Minibinder edits against the Thripinae protein takeout

Target sequence: MKGKYRVNGKVLVLPIQGEGDCELRLENATGLFDVNARYLKNGGEKYAEVTDFRVEFNTTRLRMRFDNLFNGNAELSTQMNKFLNDNWVDILQELKPGVLEAFGGAFKEIANRIFLKVPFDKLFLP

Starting binder sequence: SIQEIFRQLGLVLVRMNLNLSLARIYEAVIRIIDRFERRFPLSDEDRRILEDAKRELRRRRRRLRRAARRLRREAQRLAREAEEAS

Predicted structure:
Amino acid sequence: MKGKYRVNGKVLVLPIQGEGDCELRLENATGLFDVNARYLKNGGEKYAEVTDFRVEFNTTRLRMRFDNLFNGNAELSTQMNKFLNDNWVDILQELKPGVLEAFGGAFKEIANRIFLKVPFDKLFLP
Amino acid sequence: SIQEIFRQLGLVLVRMNLNLSLARIYEAVIRIIDRFERRFPLSDEDRRILEDAKRELRRRRRRLRRAARRLRREAQRLAREAEEAS
Repeated sequence: MKGKYRVNGKVLVLPIQGEGDCELRLENATGLFDVNARYLKNGGEKYAEVTDFRVEFNTTRLRMRFDNLFNGNAELSTQMNKFLNDNWVDILQELKPGVLEAFGGAFKEIANRIFLKVPFDKLFLP
Repeated sequence: SIQEIFRQLGLVLVRMNLNLSLARIYEAVIRIIDRFERRFPLSDEDRRILEDAKRELRRRRRRLRRAARRLRREAQRLAREAEEAS
């Protein structure tokens, strides 16, 4: 079994909970998922294996907001947030490989821990 | 320079929050598996497989949370450096 998926999305708000609030926002984000899988037969049952899960994405703007960075020093926090948002392209390019690996690799591994051990027909019952 | 400190701090903060976000995704998958186990009769072997998968997800979630705590400490260090340089 072999599949390819394209996901088109717009603004994504990622509120992160906890102390010291932050928000990451990707505007006009588009993702491309390239999923390859195959069927295996074992003991009369069909199993699925994900053989490759590649993730690509692009966006027109990354916006960042980090609250309470400097122990109540509002001016320094404003300078920091302005710097990051003025240089968002460089920030995104440095982070992007890790993001792509984290989502693609993680999803492949999680899927295969289940798909290789539970027959396909049991996983996708109507 | 303060600009380089800002860059490093920003990277650390985003990496910390990505780790926490991925940990929440693993938590959601664990909950989905729990609901599946409650809804469908499973053989002992099938249940053991799903429990093993949940155990691995919990282990990975713990690693992500530990890494996020280390990144938080680094962010605090970098914030102090930025204050000293300002």

The site on takeout was largely helical and hydrophobic, with charged residues along its margins. The binder, an 86-residue minibinder, had two helices. Helix 1 lay against target residues including M80, F83, L95 and F103. Helix 2 ran past the target's E109, I110 and R113 and ended near its F70 and L76.

All structures and outcomes here were computed, and none was measured in an experiment. Each step edited the running best and was compared with it. Edits always name binder residues.

Step 1 was F40Y, at a loop residue with no lasting hold on the target. Binding-wise, the variant was predicted to be essentially unchanged. Y40 only grazed the target's P126, and binder L50 lost contact with target I114. The added hydroxyl probably lay too far out to matter, and the starting design remained the running best.

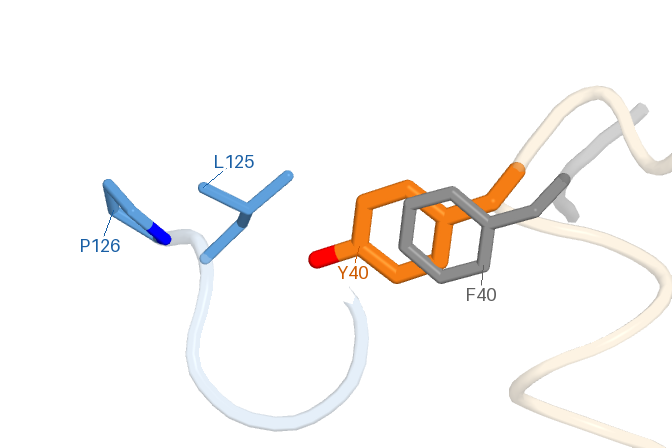
F40Y near target L125 and P126, with the old side chain in gray, the new one in orange and target residues in blue. Each close-up shows one of several predicted models, with close polar atoms joined by dashes; the text follows the consensus of the predictions, so the two can differ.

Step 2 was E56N in helix 2. E56 had rested against the target's R113 and formed a salt bridge with it, while lying near the like-charged E109. Once the edit was made, the binder was expected to grip more loosely than the running best. The variant could not be placed reliably on the target, so its contacts were unknown. Asparagine is shorter, uncharged and a poorer helix former, and any relief from repulsion apparently failed to offset those costs. E56 was kept.

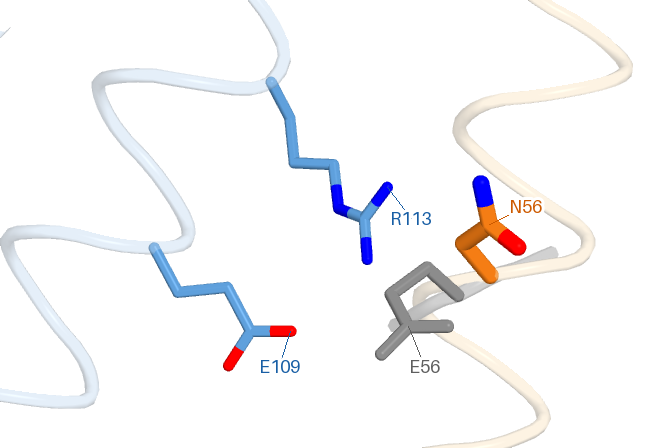
E56N with target E109 and R113.

Step 3 was L57F, at a helix 2 leucine that touched the target's I110. The variant's predicted grip was tighter than before. F57 reached both I110 and R113 on the target. On helix 1, binder Y26 gained a hydrogen bond to target E109 and binder V29 met target I110, although binder L50 left target I114. The broader ring probably filled this patch more fully and helped seat the neighboring helix. L57F joined the running best.

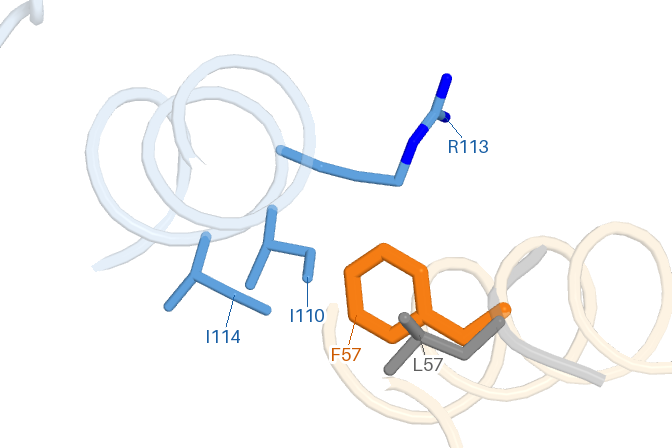
L57F with target I110, R113 and I114.

Step 4 was L22K in helix 1, where the leucine lay against the target's F103. Basically, the edit pushed predicted binding far downward. No dependable binding arrangement emerged. A likely reason was the cost of stripping water from a charged side chain to press it against a nonpolar surface. The edit was dropped.

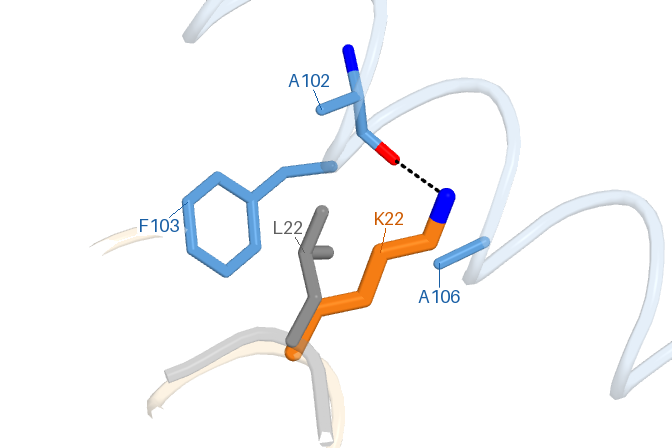
L22K with target A102, F103 and A106.

Step 5 was I25A, which shortened a helix 1 side chain touching the target's F103 and F107. What this did to modelled binding, relative to the running best, was essentially nothing. A25 made no persistent contact with the target, which suggested that the isoleucine's contacts were dispensable, however well placed they looked. With no gain, I25 stayed.

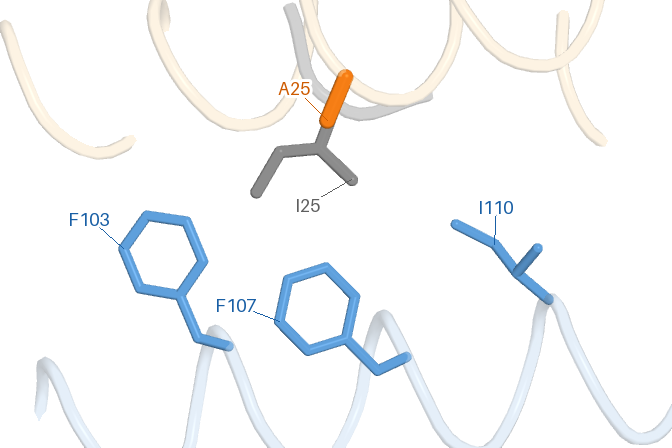
I25A with target F103, F107 and I110.

Step 6 was A82P near the end of helix 2, where the alanine sat against the target's F70. In binding terms, the variant was predicted to be impaired. The binder adopted a different pose, with P82 out of regular contact. Proline cannot donate a backbone hydrogen bond, so it may have distorted the stretch of helix that covered F70. A82 was retained.

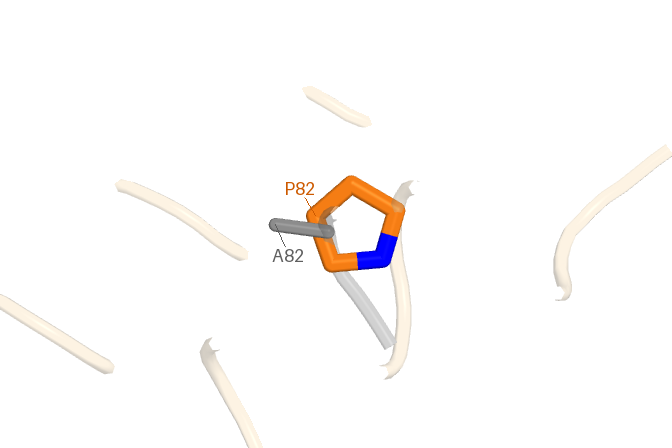
A82P, with the old binder laid onto the new pose and no target residue near enough to draw.

Step 7 was I32L, at a helix 1 residue that did not consistently touch the target. With this edit, the binder was expected to hold the target more tightly than the running best did. L32 also stayed clear of the target, so the contacts did not explain the gain. Leucine favors helices more than the beta-branched isoleucine does, and it may have steadied the binder's own fold. I32L was carried forward.

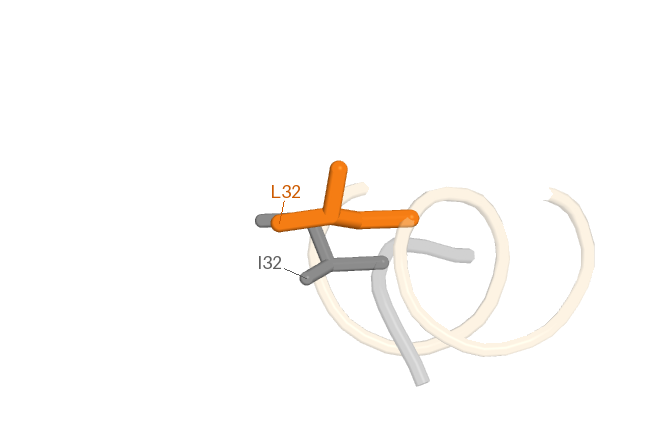
I32L, with no target residue near enough to draw.

Step 8 was Q76D, at a helix 2 glutamine with no regular partner on the target. The variant's computed grip was looser than before. D76 found no partner either, and the only new contact was between binder F6 and target F70, which left the loss unexplained. Aspartate's weak preference for helices was one possible cause. The edit was set aside.

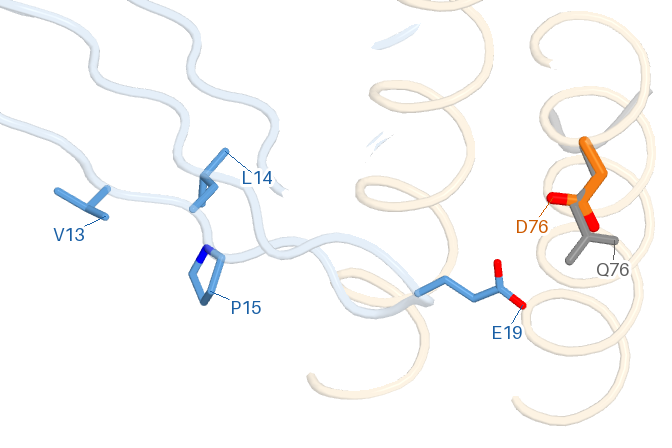
Q76D with target V13, L14, P15 and E19.

Step 9 was L22Q. In the running best, this leucine touched the target's A102 and F103. The edit sent predicted binding sharply downward. Q22 still met both residues, while binder Y26 lost contact with target A106. Since neutral glutamine and charged lysine had both fared so poorly here, the position probably needed a nonpolar side chain, and merely occupying the space was not enough. L22 stayed.

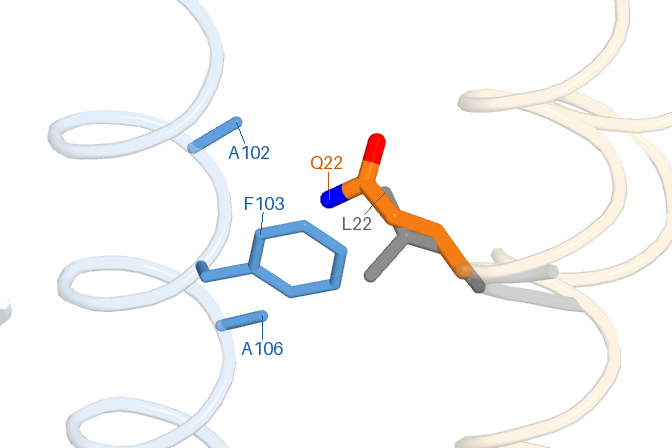
L22Q with target A102, F103 and A106.

Step 10 combined L11V and R60G. L11, in helix 1, had nestled against the target's I91, E94 and L95. R60, in helix 2, had formed a salt bridge with the target's E109 while sitting near its like-charged R113. What the pair did to predicted binding was reduce it greatly. The pose shifted, and neither new residue kept a stable contact. Binder R15 lost its salt bridge to target E94, binder I49 left target V118, and binder E56 moved away from target E109. Valine may have been too short, and glycine removed a charge pair and probably loosened the helix, but the blame could not be divided. Neither edit was kept.

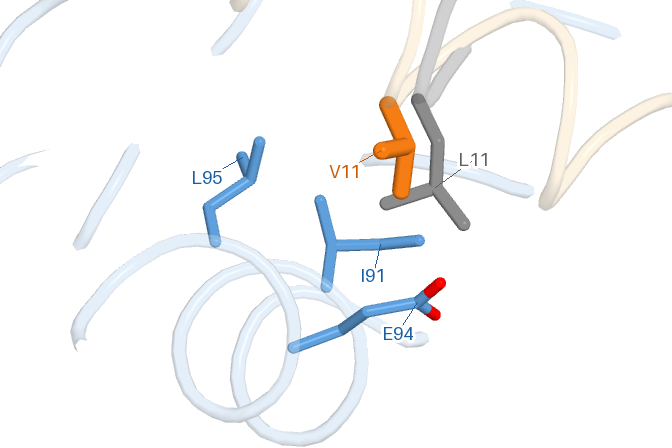
L11V with target I91, E94 and L95.

Step 11 was L9E, at a helix 1 leucine lying against the target's F70 and M80. Binding-wise, the variant was predicted to be severely impaired. The binder settled in another pose, where E9 formed a salt bridge with the target's R113, in a different part of the site. The original hydrophobic patch probably could not accommodate a carboxylate, and the new charge pair did not make up for leaving it. The running best kept L9.

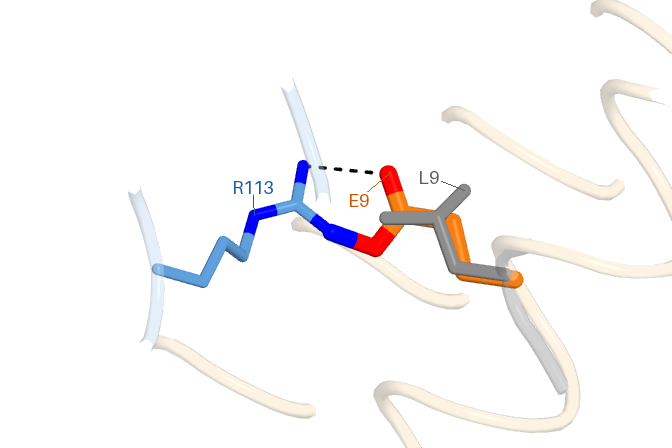
L9E with target R113, the old binder laid onto the new pose.

Step 12 combined N17M and E83M. N17, in helix 1, had only brushed the target's L24, and E83, in helix 2, had leaned on its F70. Once both edits were made, the binder was expected to grip more tightly than the running best. M17 reached the target's strand residues L12, L14, C22, E23 and L24. M83 touched target F70, N71 and L76, and binder L13 gained target L69. Flexible, nonpolar methionine plausibly suited both of these mostly hydrophobic surfaces, though the step could not show which edit mattered. Both were carried forward.

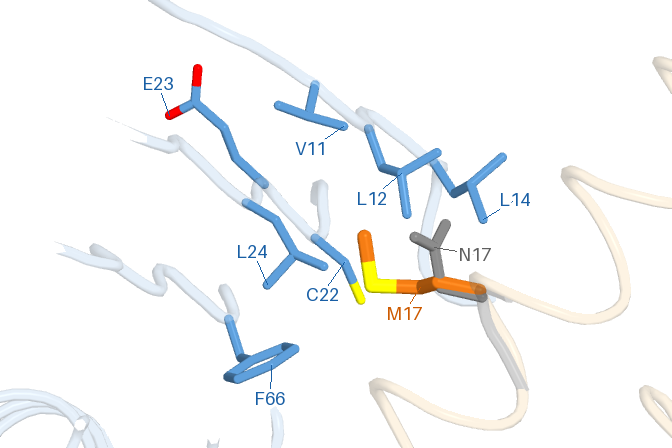
N17M with target V11, L12, L14, C22, E23, L24 and F66.

Step 13 combined I2L and R72T. I2 had made only glancing contact with the target's L76, as had R72 with its Q17. The variant's predicted grip was about as tight as before. L2 sat more fully against target L76, while T72 fell out of contact. Both positions may have been peripheral, or small effects may have cancelled. The running best was left as it was.

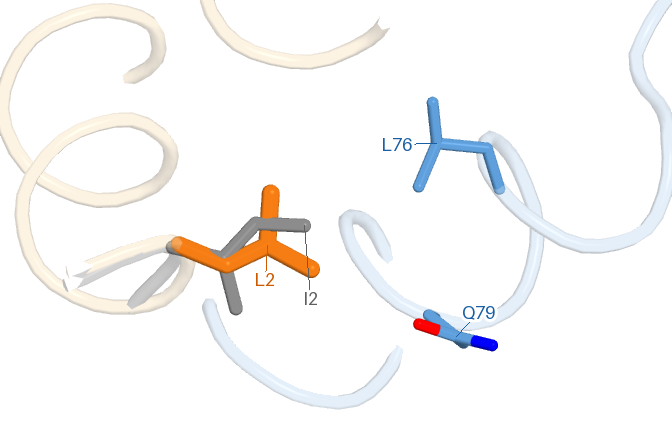
I2L with target L76 and Q79.

Step 14 was G10V, at a helix 1 glycine that just skimmed the target's M80 and L84. The edit pushed computed binding downward. V10 pressed against target F66, L84 and I91, and binder L18 gained target A102. However, binder R7 lost its salt bridge to target D90, and binder L11 and V14 lost target I91 and L24, respectively. The branched side chain probably acted as a wedge, making its own contacts at its neighbors' expense. G10 was kept.

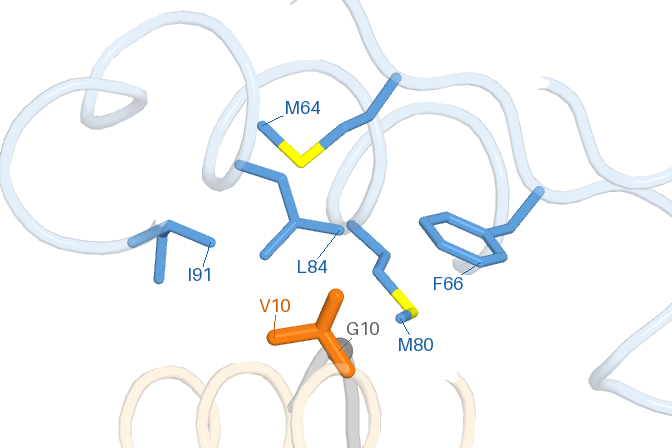
G10V with target M64, F66, M80, L84 and I91.

Step 15 was I49D in helix 2, where the isoleucine touched the target's K117 and V118. Its predicted effect, relative to the running best, was to reduce binding. D49 still touched K117 but formed no salt bridge and no longer reached V118, and binder R7 lost contact with target F83. The isoleucine had probably been using the lysine's hydrocarbon stem and the valine as a nonpolar surface, which aspartate suited poorly. The edit was discarded.

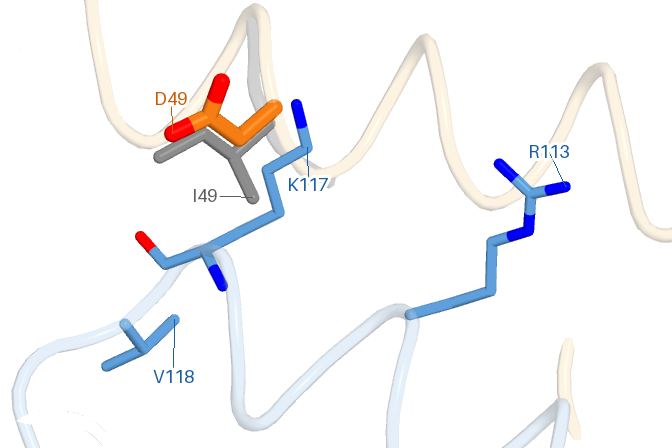
I49D with target R113, K117 and V118.

Step 16 was M17E, replacing the methionine that lay across the target's L12, L14, C22, E23 and L24. In predicted binding, the variant was about unchanged. E17 gave up those contacts and touched target I16 instead, and binder R7 lost its salt bridge to target D90. Methionine's broad contact therefore seemed inessential. This hinted that E83M had supplied the gain in step 12, although it was never tried alone. M17 stayed.

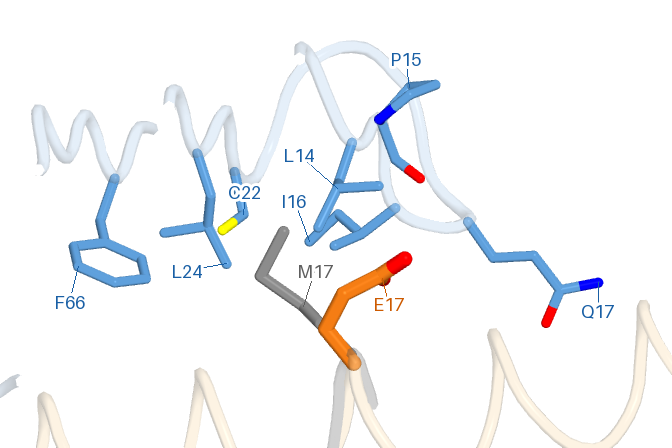
M17E with target L14, P15, I16, Q17, C22, L24 and F66.

The best design overall was the one from step 12, carrying N17M, I32L, L57F and E83M. It was predicted to bind far better than the starting design, with a confidently modelled interface.

Final binder sequence: SIQEIFRQLGLVLVRMMLNLSLARIYEAVIRLIDRFERRFPLSDEDRRILEDAKREFRRRRRRLRRAARRLRREAQRLAREAMEAS

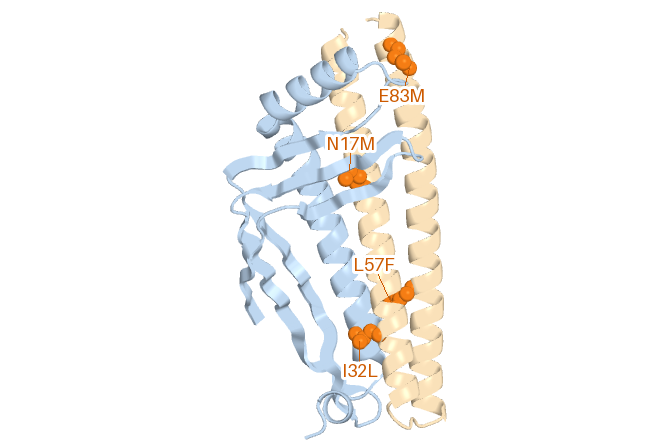
The final complex, with the target in pale blue, the binder in pale orange and side chains that differ from the start as orange spheres.

The predictions favored a binder that met takeout's hydrophobic surfaces with nonpolar side chains. The clearest cases were binder L9 against target F70 and M80, and binder L22 against target A102 and F103, followed by binder I49 against target K117 and V118. They also favored an aromatic ring at binder position 57 over target I110 and R113, with binder E56 paired to that arginine. Binder L11 and R60 were supported only as a pair, as were the methionines at 17 and 83, with position 17 also accepting glutamate. Leucine was preferred to isoleucine at binder position 32, away from the interface, while positions 25 and 40 tolerated the edits tried.

The predictions argued against polar or charged replacements at binder positions 9, 22 and 49, and against a bulkier residue such as valine in place of G10. They also disfavored poor helix formers in helix 2, including proline at 82 and aspartate at 76.